# Fitting an antibody to a DUF3630 protein

How can one binding surface satisfy clustered acids, scattered positive charges and exposed aromatic rings? Charges need partners or water, while rings favor close packing. This is the problem that a site on a DUF3630 domain-containing protein from Pseudoalteromonas poses for an antibody Fv.

Target: MTTKKLFSDHILITPVELPDDEEFELWATIYLHNDAISSLEFEQGADRHLMRFKFKNTPFNLNFEHYSQSIWINCDSQQDLNLLPELYSSL

Starting antibody: VH: QVQLVQSGAEVKKPGASVKVSCKASGYTFTSYYIHWVRQAPGQGLEWMGYIKPKSGKASYHQNFKDRVTMTRDTSISTAYMELSRLRSDDTAVYYCARFGISLDDGEGSTIWGQGTTVTVSS VL: DIVMSQSPSSLSASVGDRVTITCKSSQSLDDKDFGIIGLAWYQQKPGKSPKLLIYWASYLQSGVPDRFSGSGSGTDFTLTISSLQPEDFATYYCQQDEDGITFGQGTKLEIK

The structures and the direction of every binding change are computed predictions, unconfirmed by measurement. Numbering is sequential along each chain, and antibody residues are marked heavy or light. Each design is made from, and compared with, the best so far, called the parent.

## The surface around target R48

Q: What do heavy Y32W, light G38L and light D97T do together?

A: Predicted affinity increases, and this design becomes the parent. Light L38 packs against target R48 and E65, where glycine offered little. Light T97 gives up a salt bridge to R48 but removes an acid from beside E65. Heavy W32 keeps the contact with target L18. Better packing and less repulsion may both contribute.

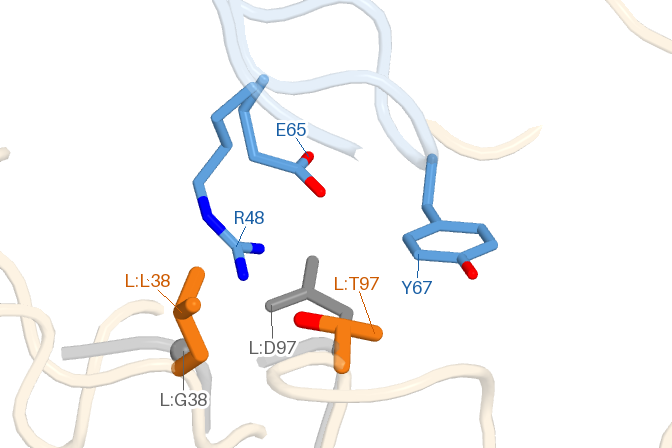
Light D97T and G38L near target R48, E65 and Y67, with old side chains gray, new ones orange and target residues blue. Dashes in these pictures mark polar contacts in a single prediction; the description keeps to bonds found in a majority of the models.

Q: What follows from heavy G100N with light F34Y?

A: The modelled interaction gets weaker. Light Y34 adds a hydrogen bond to the target R48 backbone but stops packing against target W72, while heavy N100, like glycine, only grazes target S68. Neither replacement is clearly responsible.

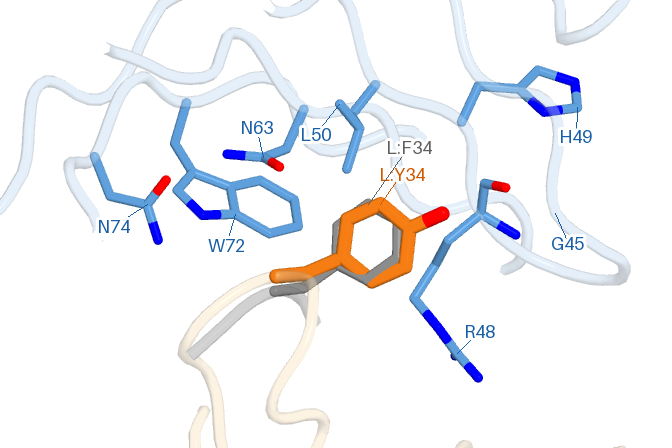
Light F34Y among target R48, H49, L50, N63 and W72.

Q: How about light F34D and light D99A?

A: Predicted affinity is about unchanged, so the parent stays. Light D34 trades broad aromatic packing for a salt bridge to target R48, and light A99 removes an acid near target D47. Electrostatic gains may offset the lost packing.

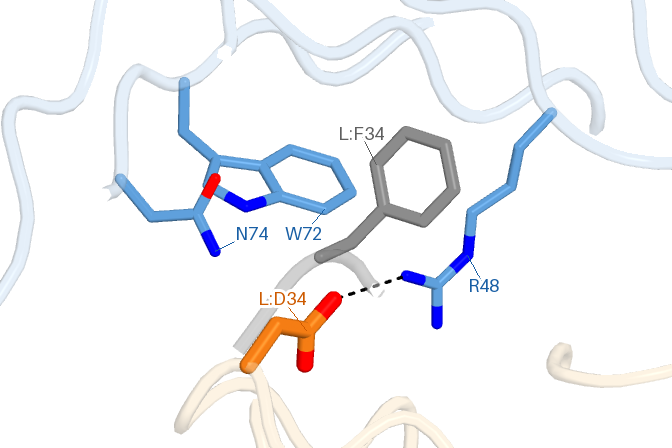
Light F34D near target R48, W72 and N74, with the old binder overlaid on the new pose.

## The target H66–Q69 stretch and its flanks

Q: Suppose two arginines arrive, through heavy Y33R and light E98R?

A: This design is predicted to bind more weakly. Heavy R33 forms a salt bridge with target D21 but lacks tyrosine's bond to that residue's backbone and its packing against target D20. Light R98 loses hold of target R48, plausibly through repulsion, and heavy H35 lets go of target Y67.

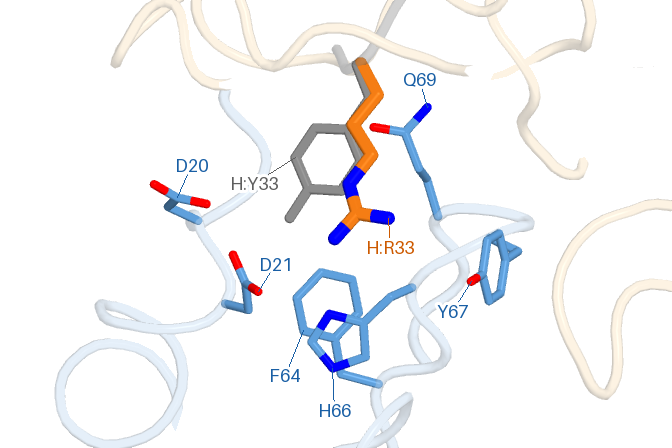
Heavy Y33R beside target D20, D21, H66 and Q69.

Q: What if heavy G100N is paired with light F34A?

A: The design is roughly level by the score, and the parent remains. Light A34 sheds most of the ring's contacts, but its backbone bonds to target W72 and N74. Heavy N100 now bonds to the target S68 backbone, and light D33 gains backbone bonds to target N61 and N74, perhaps compensating.

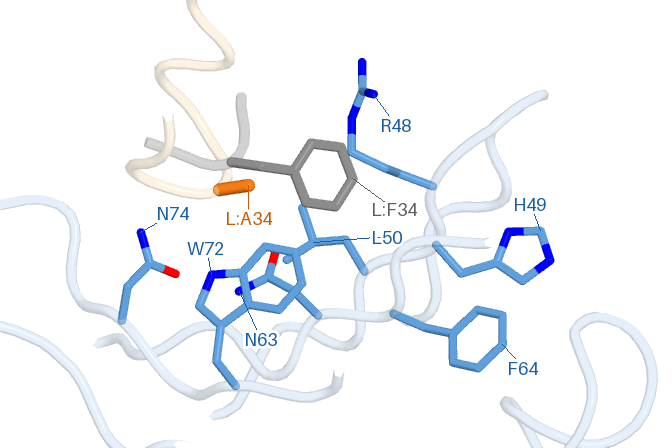
Light F34A with target L50, N63, W72 and N74.

Q: Where do heavy G100L, light W56L and light G100W lead?

A: Predicted affinity decreases sharply. Light L56 loses tryptophan's packing against target H10 and W72. Light W100 rests against target Y67 without glycine's backbone hydrogen bond, and heavy L100 adds little contact. The added bulk apparently cannot repay these losses.

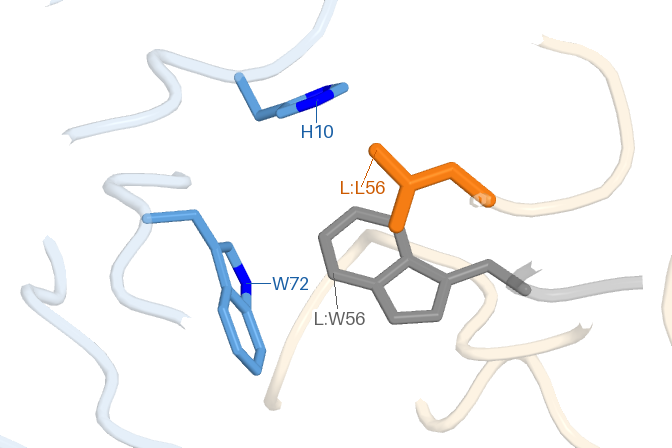
Light W56L beside target H10 and W72.

Q: And heavy Y50G with light G100R?

A: The design is far inferior by the score. In the parent, heavy Y50 hydrogen-bonds to target H66, and the light G100 backbone to target Y67. Both bonds may be at risk, but the new complex cannot be modelled reliably enough to tell.

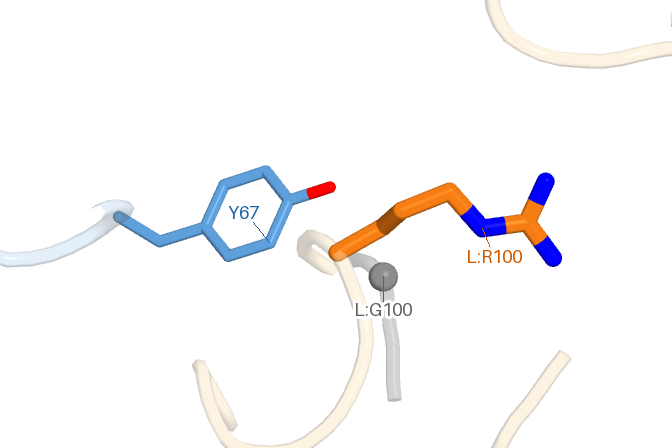
Light G100R with target Y67.

Q: What comes of heavy F99T, light F34W and light Y59T?

A: The modelled interaction gets much weaker. Heavy T99 loses packing against target S68, and light T59 loses both the bond to target D9 and contact with H10. Light W34, though larger, no longer engages target R48, H49 or N74. Any of these losses could matter.

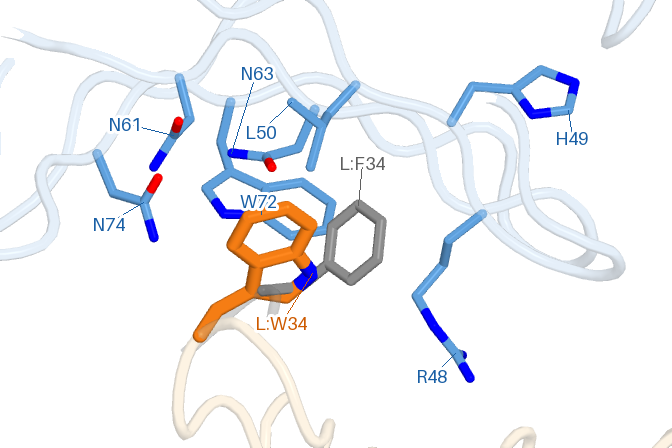
Light F34W among target R48, L50, N63 and W72.

Q: How do light L38Y and light D99V fare?

A: Binding is predicted to be weaker. Yet light Y38 retains packing against target R48 and E65 and adds a hydrogen bond to R48, while light V99 removes a like charge near target D47. The contacts leave this result unexplained.

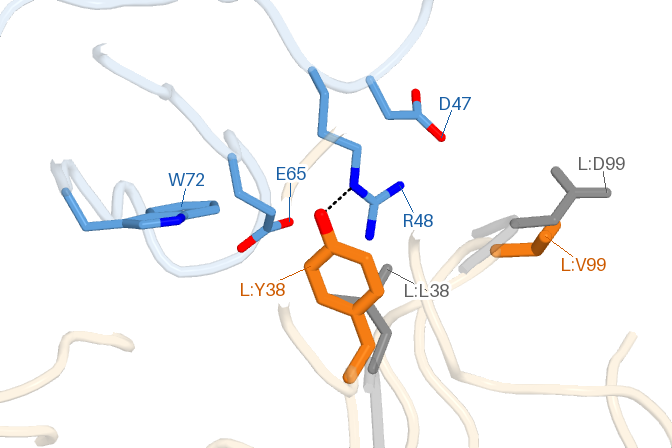
Light L38Y and D99V near target D47, R48 and E65.

## The first heavy and light loops

Q: What is the effect of heavy W32I and light D33Y?

A: Predicted affinity holds about steady, and neither replacement is kept. Heavy I32 packs against target L18 as tryptophan does. Light Y33 turns a glancing contact with target L50 into packing and bonds to target E43, but light T97 slips off target Y67.

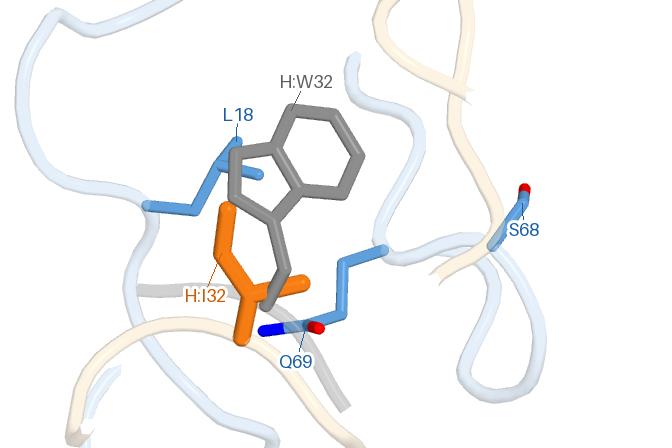
Heavy W32I near target L18, S68 and Q69.

Q: What about heavy W32D, H35A and I101V?

A: This design is predicted to bind far more weakly. Heavy D32 scarcely reaches target L18, a poor partner for an acid, and heavy A35 loses histidine's packing and hydrogen bond to target Y67. Heavy Y33 shifts its contacts from target D20 toward Y67. These changes seem to outweigh heavy V101's new packing against target L12.

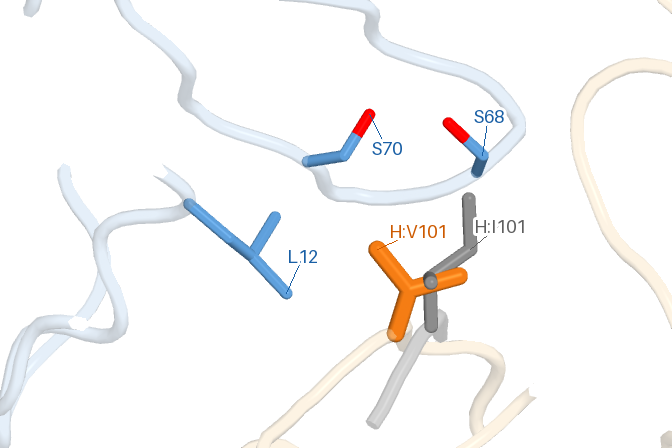
Heavy I101V beside target L12, S68 and S70.

Q: What happens when light F34Y comes with light E98M?

A: The modelled interaction gets stronger, making this the parent. Light Y34 gives up packing against target W72 but bonds to it through its backbone, and adds a bond to the target R48 backbone. Light M98 keeps its backbone bond to R48 without the salt bridge. Since light F34Y also appears in an inferior design, the accompanying replacement seems to matter.

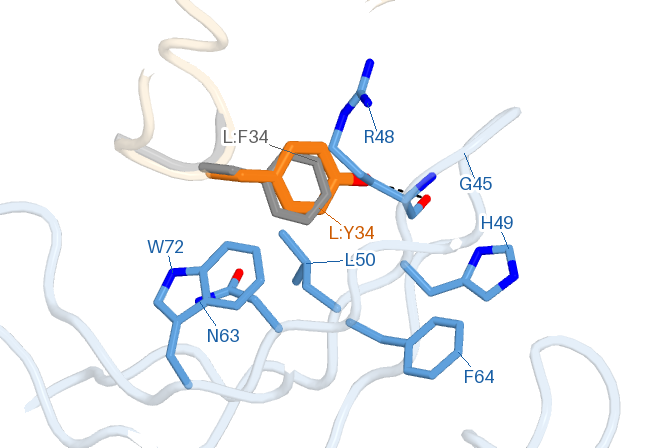
Light F34Y with target R48, H49, L50, N63 and W72.

Q: Which way do heavy Y33D and light D31P move the prediction?

A: Predicted affinity decreases. Heavy D33 retains target Q69 but loses D20, D21 and H66, plausibly because a short acid suits that acidic patch poorly. Light P31 still packs against target R48 but cannot form aspartate's salt bridge.

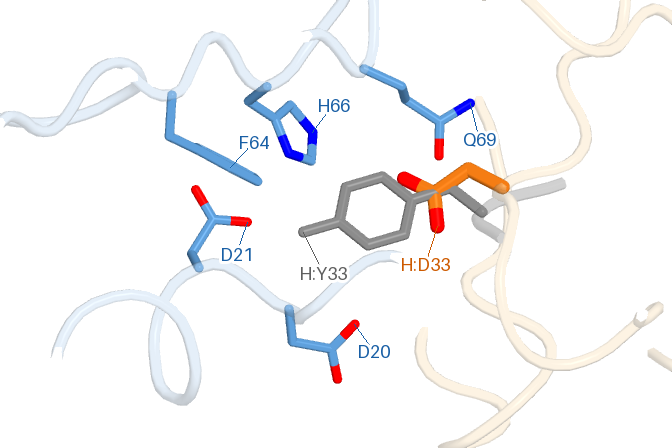
Heavy Y33D near target D20, D21, H66 and Q69.

Q: Suppose heavy L103D accompanies the reversions light Y34F and light L38G?

A: The result is inferior by the score. Heavy D103 exchanges packing against target T3, K4, L12 and T14 for contact with K5. Light F34 regains packing against target W72 but loses the bond to the R48 backbone, and light G38 abandons target R48 and E65. The net loss of packing may be the cost.

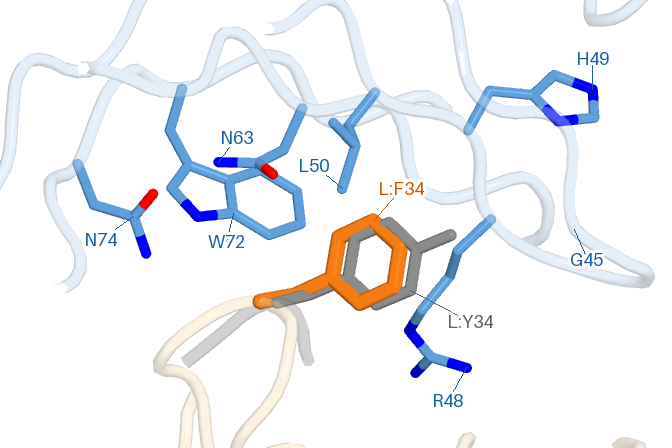
Light Y34F among target R48, L50, W72 and N74.

Q: What do heavy Y33T, light Y34G and light I36W bring?

A: Predicted affinity decreases greatly. Heavy T33 holds only target Q69, and light G34 only a backbone bond to target N74. Light W36 extends beyond target W72 to D9, H10 and N74, apparently too little to make up for two tyrosines.

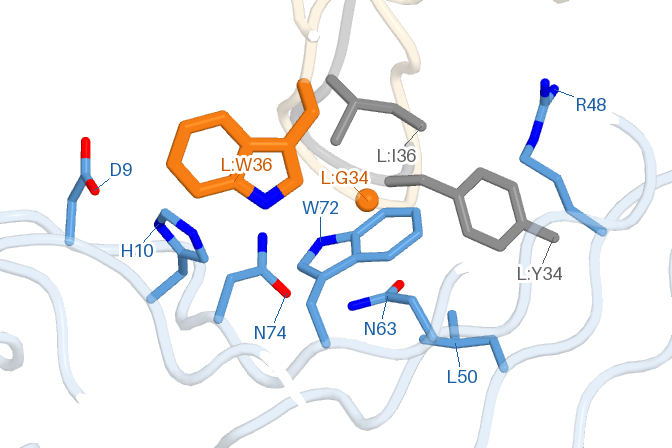
Light Y34G and I36W near target D9, H10, W72 and N74.

## The third heavy loop and its surroundings

Q: How does heavy L103D fare alongside heavy W32A?

A: The design is predicted to bind more tightly and becomes the parent. Heavy D103 replaces leucine's packing with a salt bridge to target K5, which the earlier aspartate design lacks. Heavy A32 only brushes target L18, but heavy T28 gains contact with target E17 and heavy Y33 bonds to target H66. Charge pairing and a resettled first loop may both help.

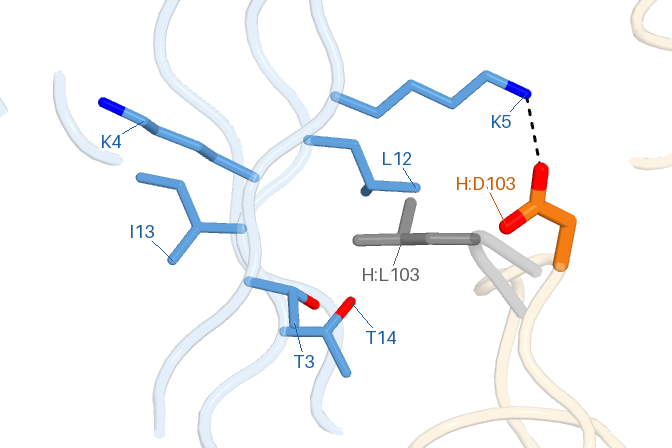
Heavy L103D beside target K4, K5, L12 and T14.

Q: What results from heavy G100T and light Y55L?

A: The modelled interaction gets far weaker. Heavy T100 reaches target L18, unlike glycine, while light L55, in the framework, loses a faint contact with target F7. Heavy Y33 and Y50 both lose their hydrogen bonds to target H66, suggesting an indirect disturbance.

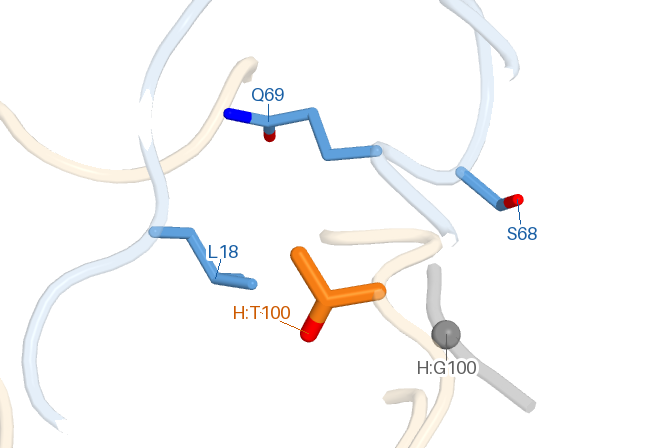
Heavy G100T near target L18, S68 and Q69.

## The whole interface

The best design carries heavy Y32A and L103D with light F34Y, G38L, D97T and E98M. It is far superior to the start by the score, and its interface is modelled with confidence.

Its sequence: VH: QVQLVQSGAEVKKPGASVKVSCKASGYTFTSAYIHWVRQAPGQGLEWMGYIKPKSGKASYHQNFKDRVTMTRDTSISTAYMELSRLRSDDTAVYYCARFGISDDDGEGSTIWGQGTTVTVSS VL: DIVMSQSPSSLSASVGDRVTITCKSSQSLDDKDYGIILLAWYQQKPGKSPKLLIYWASYLQSGVPDRFSGSGSGTDFTLTISSLQPEDFATYYCQQTMDGITFGQGTKLEIK

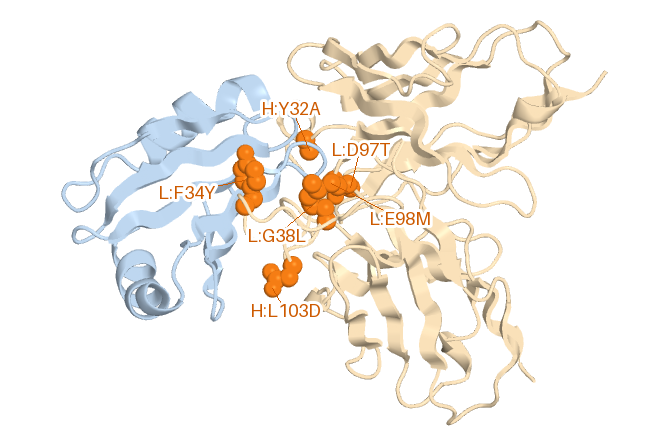
The final complex, with the target pale blue, the binder pale orange and side chains that differ from the start as orange spheres.

What does this target want? No replacement is tested alone, so each preference is an inference. Along target H66–Q69, the predictions favor keeping the hydrogen-bonding rings of heavy Y33, H35 and Y50, the aromatic heavy F99 and the tiny light G100. Near target H10, they favor aromatic light W56 and Y59. Every design replacing one of these is inferior by the score.

Around target R48, they favor an acid at light 31, leucine at light 38 and uncharged residues at light 97 and 98. Tyrosine serves at light 34, though smaller residues are tolerated in some combinations. Heavy 32 can be small. Heavy D103 complements target K5, while the unvaried heavy K52, K54 and K57 meet the target's D21–E23 acids.

The predictions discourage stripping rings from the core contacts, enlarging light G100, or accepting a new contact at the expense of the hydrogen bonds to target H66 and Y67.